The target is an HTH domain-containing protein from Bacillales: MSKNIYNEFQIKELEKNPNVLSASERSISYSPEFKLKAVTDYKNGKAPSQIFIEQGFDLDMIGKKQPQRCLKRWRDFIRKVWRGRFSYGT

The starting binder is a nanobody, numbered sequentially along its chain: QVQLQESGGGLVQAGGSLRLSCAASGRTSSIFLVGWFRQAPGKEREFVATIVVRSGGTYYTDSVKGRFTISRDNAKNTVYLQMNSLKPDDTAVYYCAAVGYDERTRTLVPGDPYWGQGTQVTVSS

Backbone model:
């Protein structure tokens, strides 16, 4: 969840980015493909901000801490996908 | 509209090896993740390993790291689980599972995964 509040113009601009599924006043929903690429690039030593800049995001618009928060959340993306479908996994 | 069929299970002595196969058919281009799960008698089904189809990234439960390897043959739509240094505690029915991808919405298909029928692995001491 983003800590920024996005206006209607910003939401429209965000939704033009192919890595964005949808945006709202308080959140940006990113594609699974972007999450996987981002985690891979991060593990290979790329900074969270650089990952987002290279994919066309304006950090002043989305929030300068948004990339780091996303990568922290996405570390366990694969495990969470399976856990959510079982509700009772290990 | 994906069907999964496991094979390669059997009886093996402790320390031995087996290779399980998970053959996918149907709309296999929509598969995002493939995973292996196992269920021992009296226990809940547990995660073993998964592979991300597009990237080839792999993830393992701690108890099998260094002993099991998951891999994929793109040409055959088949995922393998190479199981080495098998222990009696690895005895279980092994299930293949897949999570789909909706190309129109660019999201993972929600709800239950596609499941195979299971293959028995028995490791004798």
């Amino acid at each position: 969840m983003s800590k920024n509040i996005y206006n209607e113009f910003q939401i429209k601009e965000l939704e033009k980015n192919p890595n964005v599924l949808s945006a709202s006043e308080r959140s940006i929903s990113y594609s699974p493909e972007f999450k996987l690429k981002a985690v891979t690039d991060y593990k290979n030593g790329k900074a969270p901000s650089q990952i987002f800049i290279e994919q066309g995001f304006d950090l002043d618009m989305i929030g300068k801490k948004q990339p780091q928060r996303c990568l922290k959340r996405w570390r366990d993306f694969i495990r969470k996908v399976w856990r959510g479908r079982f509700s009772y996994g290990t | 509209q994906v069907q999964l069929q496991e094979s390669g299970g059997g009886l093996v002595q402790a320390g031995g090896s087996l290779r399980l196969s998970c053959a996918a058919s149907g709309r296999t281009s929509s598969i995002f993740l493939v995973g292996w799960f196992r269920q021992a008698p009296g226990k809940e089904r547990e995660f073993v390993a998964t592979i991300v189809v597009r990237s080839g990234g792999t993830y393992y439960t701690d108890s099998v790291k260094g002993r099991f390897t998951i891999s994929r043959d793109n040409a055959k739509n088949t995922v393998y689980l190479q199981m080495n240094s098998l222990k009696p505690d690895d005895t279980a029915v092994y299930y293949c599972a897949a999570v789909g991808y909706d190309e129109r919405t660019r999201t993972l298909v929600p709800g239950d995964p596609y499941w195979g029928q299971g293959t028995q692995v028995t490791v004798s001491s």

Every structure and outcome here comes from computational prediction, and none has been measured in an assay.

Binder R106, in CDR3, hydrogen-bonds to the backbone of target P18. Would the R106I variant bind more weakly than the starting design, or more strongly?

Far more weakly, the prediction says. The variant cannot be placed reliably on the target, and the starting design remains the current lead. Isoleucine's side chain cannot donate a hydrogen bond, which may explain the loss.

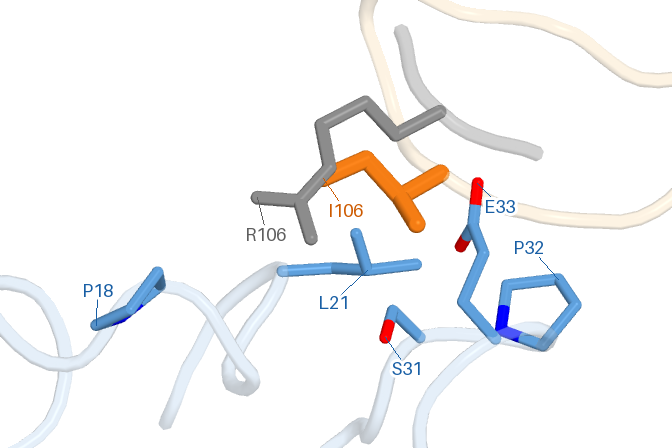
R106I is laid onto the earlier pose near target P18, L21 and E33, with the old side chain gray, the new one orange and target residues blue. The close-ups each come from a single predicted structure, whose polar contacts are dashed; the description keeps to bonds found in a majority of the models.

Binder V99, in CDR3, rests against target W82 and R85. Does V99A affect binding?

It seems to: predicted binding weakens, and valine stays. No dependable pose emerges, but alanine is probably too small to cover the same surface of the target's tryptophan.

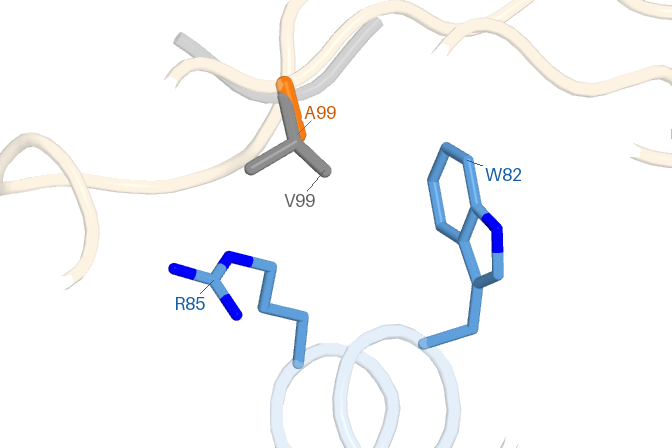
V99A is laid onto the earlier pose beside target W82 and R85.

R106H replaces the binder arginine that bonds to the backbone of target P18. Is this a gain, a loss or neutral for binding?

A predicted loss, though milder than with isoleucine, and arginine stays. The variant's placement is uncertain. Histidine can donate a hydrogen bond, but like isoleucine it may lack the reach and charge this position needs.

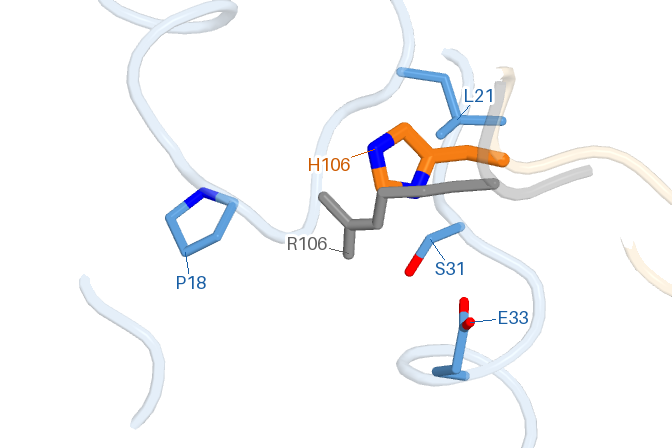
R106H is laid onto the earlier pose near target P18, L21 and E33.

Binder F32, in CDR1, lies against target P32 and L36. How does F32Y fare compared with the current lead?

It fares far worse in the prediction, with no trustworthy pose, and is dropped. Tyrosine adds only a hydroxyl, which suggests that this nonpolar patch has no room or bonding partner for one.

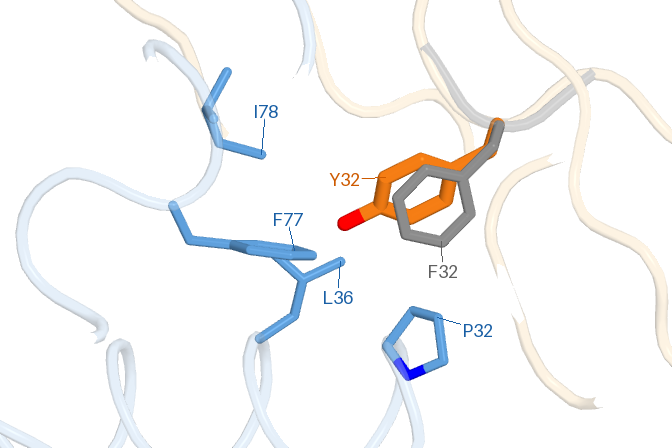
F32Y is laid onto the earlier pose among target P32, L36, F77 and I78.

Binder G111, in CDR3, only grazes target R85. Would G111Q make binding weaker or stronger?

Weaker, as modelled, so glycine stays. The new contacts cannot be read with confidence. The loop may depend on a backbone shape that glycine adopts more easily.

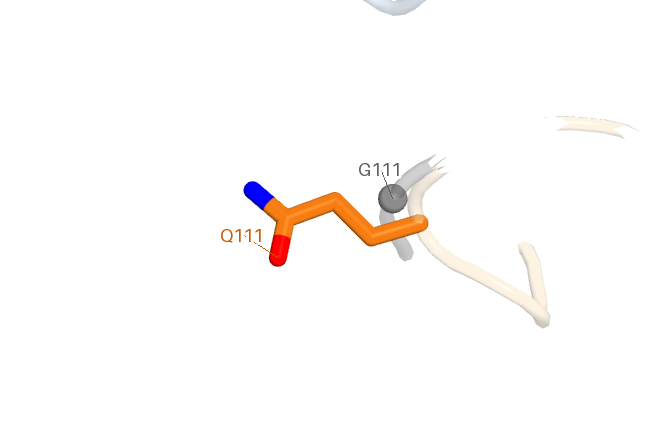
G111Q is laid onto the earlier pose, with no target residue close enough to draw.

This round combines V34L in CDR1 with A98V and T107L in CDR3. Binder V34 and A98 skim target W82, while binder T107 lightly meets target L21 and P32. Do these substitutions affect binding?

They seem to: computed binding weakens sharply, the pose is unreliable, and none is kept. All three add bulk and may crowd the loops, but their effects cannot be separated.

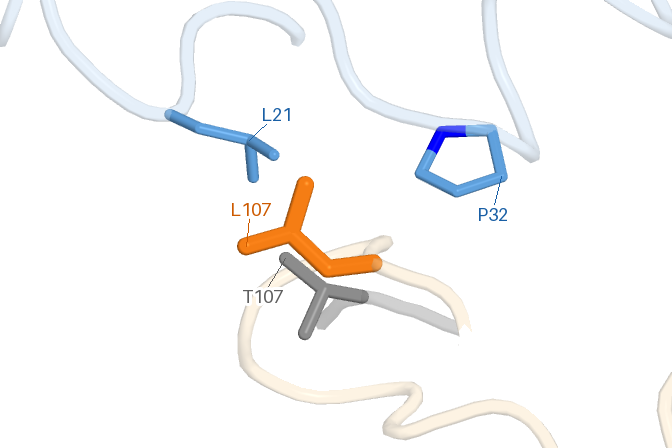
T107L is laid onto the earlier pose beside target L21 and P32.

Binder T58, in CDR2, has no consistent target contact, and binder P110, in CDR3, just brushes target R85. Is T58A with P110R a gain, a loss or neutral?

A predicted gain, and the pair enters the current lead. Contacts at both positions stay much the same. Elsewhere, binder R45 gains a backbone-to-backbone hydrogen bond with target G89, binder Y59 hydrogen-bonds to target T40, and binder R106 settles against target L21. The benefit may be indirect, and neither substitution can claim it alone.

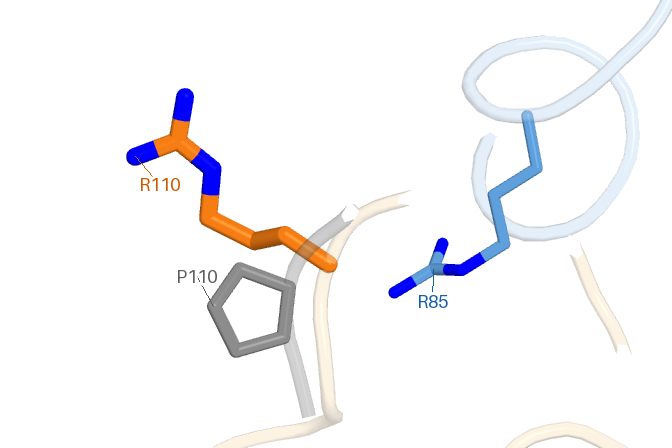
P110R is shown with target R85.

Binder Y59, in CDR2, hydrogen-bonds to target T40 and touches target I78. In CDR3, G111 grazes target R85, and P113 sits against target W82, R85 and F86. How does a variant with Y59A, G111S and P113F fare?

Its predicted binding is far worse, and it is set aside without a credible pose. Removing the tyrosine ring, restricting the glycine position or replacing the compact proline could each be responsible.

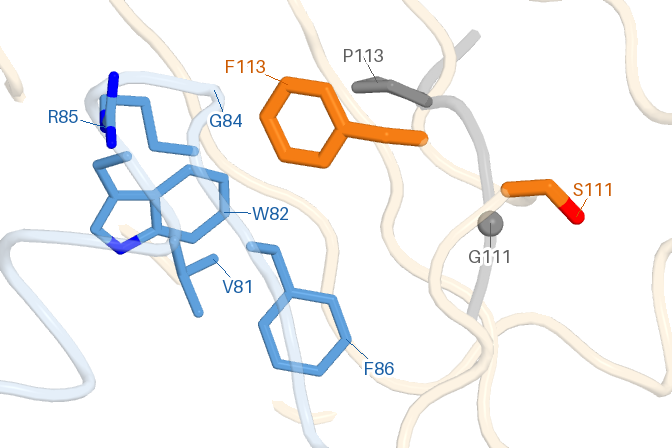
P113F and G111S are shown with target W82, R85 and F86.

Binder S55, in CDR2, makes no lasting contact. In CDR3, V99 touches target V81, W82 and R85, while Y101 lies against target E33 and hydrogen-bonds to it. Would S55T, V99A and Y101W together weaken binding or strengthen it?

They are expected to weaken it greatly, so the current lead stands. The pose is uncertain. V99A was already unfavorable alone and probably contributes, while the other two are not isolated.

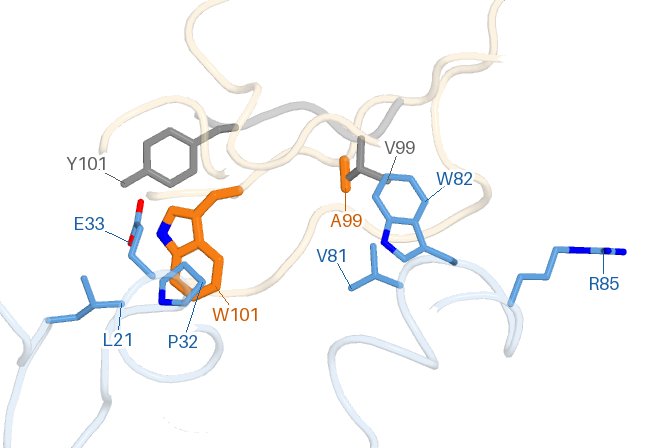
V99A and Y101W are shown with target E33, V81, W82 and R85.

In CDR2, binder T50 touches and hydrogen-bonds to target W82, while binder S55 has no regular partner. In CDR3, D112 scarcely reaches target R85. Do T50N, S55D and D112S affect binding?

They seem to: predicted binding improves, and all three join the current lead. Binder N50 keeps the hydrogen bond, binder D55 forms a salt bridge with target K37, and binder S112 has no persistent contact.

The pose also shifts. Binder L33 trades target I78 and V81 for L36, binder F37 leaves target F86, the backbone of binder A58 hydrogen-bonds to target N44, and binder E103 comes close to target E33. The new charge pair is a plausible contributor, though it is not tested alone.

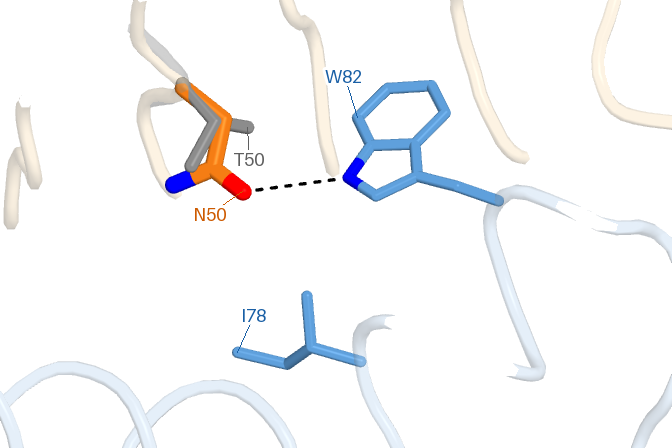
T50N is shown with target I78 and W82, with the old binder laid onto the new pose.

Binder E103, in CDR3, now sits near target E33, another negative charge. Is E103K a gain, a loss or neutral?

A computed gain, and it is carried forward. The lysine makes only slight contact with target E33, so relief of repulsion is a likely reason. Binder R54 also exchanges its salt bridge with target E33 for hydrogen bonds to target N19 and Q55, and binder V52 gains contact with target L36.

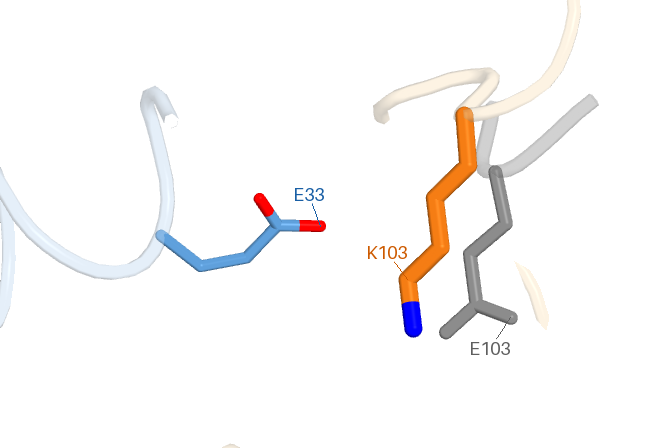
E103K is shown with target E33.

Binder D55 lies against target K37 and forms a salt bridge with it, close to the like-charged target D41. How does D55E fare against the current lead?

It is predicted to fare worse, and aspartate stays. Glutamate still touches target K37 but loses the salt bridge, and binder R54 loses its bonds to target N19 and Q55. With the charge unchanged, the extra length probably misplaces the carboxylate.

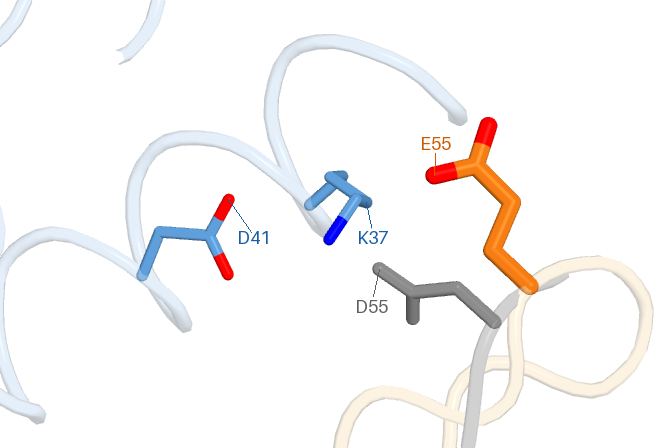
D55E is shown with target K37 and D41.

In CDR2, binder V52 contacts target L36 and T40, and binder Y59 contacts target K43. In CDR3, P113 rests on target W82. Would V52T, Y59H and P113Y together give weaker or stronger binding?

Much weaker, by prediction, and all are discarded. No convincing pose is found. Added polarity in CDR2 could spoil the packing. Both rounds that put an aromatic ring at binder position 113 do badly, hinting at crowding, but neither isolates it.

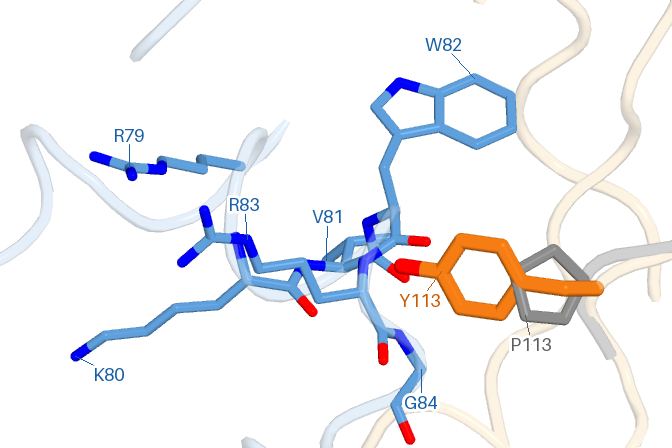
P113Y is laid onto the earlier pose near target V81, W82, R83 and G84.

Binder L108, in CDR3, leans on target F86. Does L108E affect binding?

It doesn't appear to: predicted binding is about the same, and the current lead keeps leucine. Glutamate also lies against target F86, perhaps using its methylene groups while the charged tip stays in water.

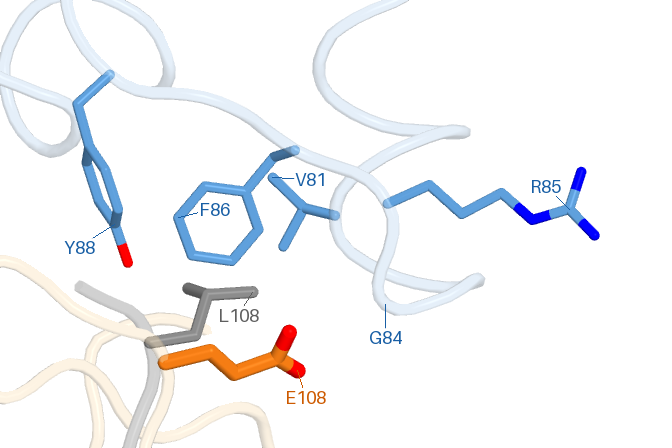
L108E is shown with target R85, F86 and Y88.

Binder N50 touches target W82 and hydrogen-bonds to it. Is N50D a gain, a loss or neutral?

A modelled loss, so asparagine stays. Aspartate keeps those contacts and adds a salt bridge with target R83, but the pose moves. Binder F37 gains target F86, and binder V52 and R54 meet target E33. Meanwhile, binder F32 loses target E33 and L36, and binder V52 also leaves target L36. The lost nonpolar packing may outweigh the new charge pair.

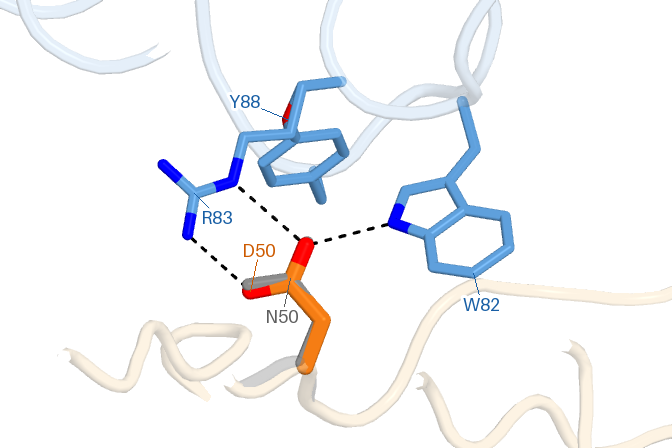
N50D is shown with target W82, R83 and Y88, with the old binder laid onto the new pose.

Binder R54, in CDR2, hydrogen-bonds to target N19 and Q55. In CDR3, A97 touches target W82, and V99 touches target V81 and W82. How does a variant with R54N, A97V and V99F fare?

Far worse in the computation, leaving the current lead unchanged. With no reliable pose the cause is open: asparagine may fall short of arginine's partners, or the larger CDR3 side chains may crowd target W82.

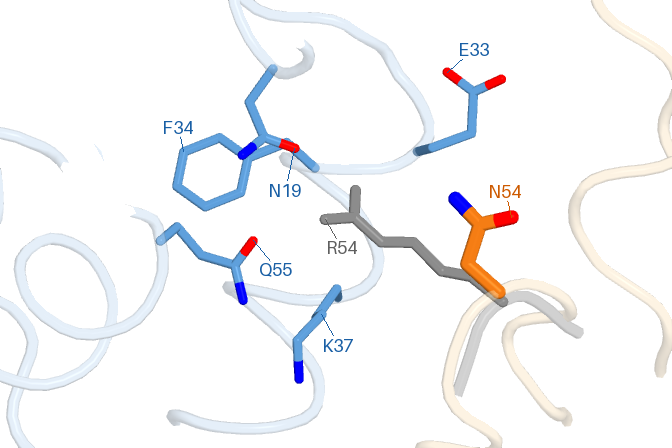
R54N is shown with target N19, E33 and Q55.

Binder V34, in CDR1, makes only marginal contact with target W82. Would the V34R variant bind more weakly than the current lead, or more strongly?

More strongly, the prediction says, and the substitution is kept. Arginine likewise only grazes target W82, so the contacts do not explain the improvement.

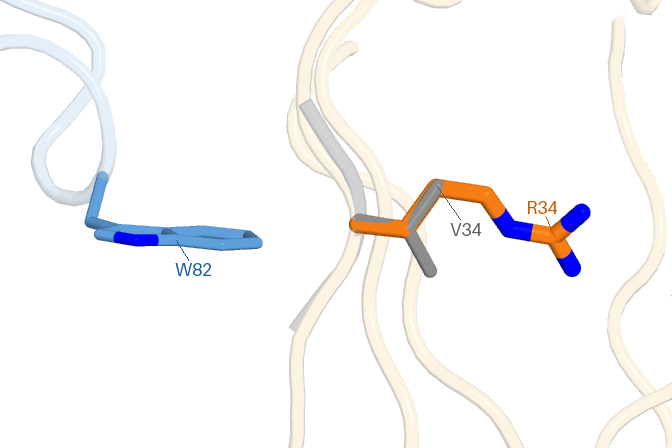
V34R is shown with target W82.

The best design overall carries V34R, T50N, S55D, T58A, E103K, P110R and D112S. Its interface is modelled confidently, and it is predicted to bind far better than the start: QVQLQESGGGLVQAGGSLRLSCAASGRTSSIFLRGWFRQAPGKEREFVANIVVRDGGAYYTDSVKGRFTISRDNAKNTVYLQMNSLKPDDTAVYYCAAVGYDKRTRTLVRGSPYWGQGTQVTVSS

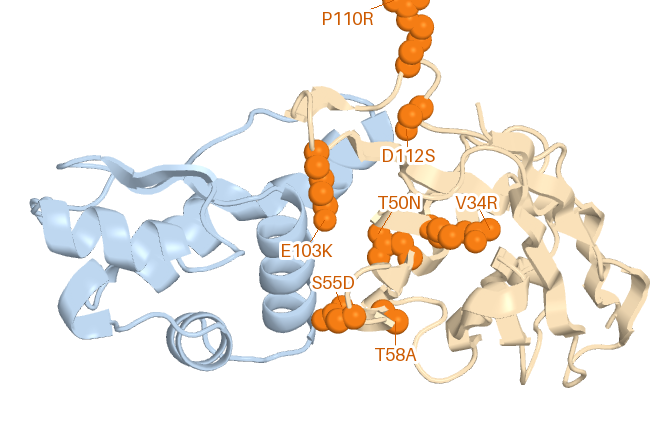
The whole final complex is shown with the target pale blue, the binder pale orange and the side chains that differ from the start as orange spheres.

The predictions favor a binder that surrounds target W82 with nonpolar side chains, here L33, F37, A97, V99 and P113, and offers it a neutral hydrogen-bonding partner at position 50. They also favor covering target L36 with binder F32, L33 and V52. Binder Y101, R106 and L108 extend the interface to target Y88, with position 108 also tolerating glutamate.

Around this core, the predictions favor side chains of matching charge and suitable length. Binder D55 pairs with target K37, and binder K103 forms a salt bridge with target E33 in the final model. The long binder R54 reaches target N19 and Q55, while binder A58 and Y59 meet target N44 and K43.

The binder changes they disfavor individually are a hydroxyl on F32, alanine at 99, isoleucine or histidine at 106, glutamine at 111, a longer acid at 55 and aspartate at 50, despite its extra salt bridge. More bulk at binder positions 97, 98, 99 and 113 also looks risky, though that evidence comes only from combined substitutions.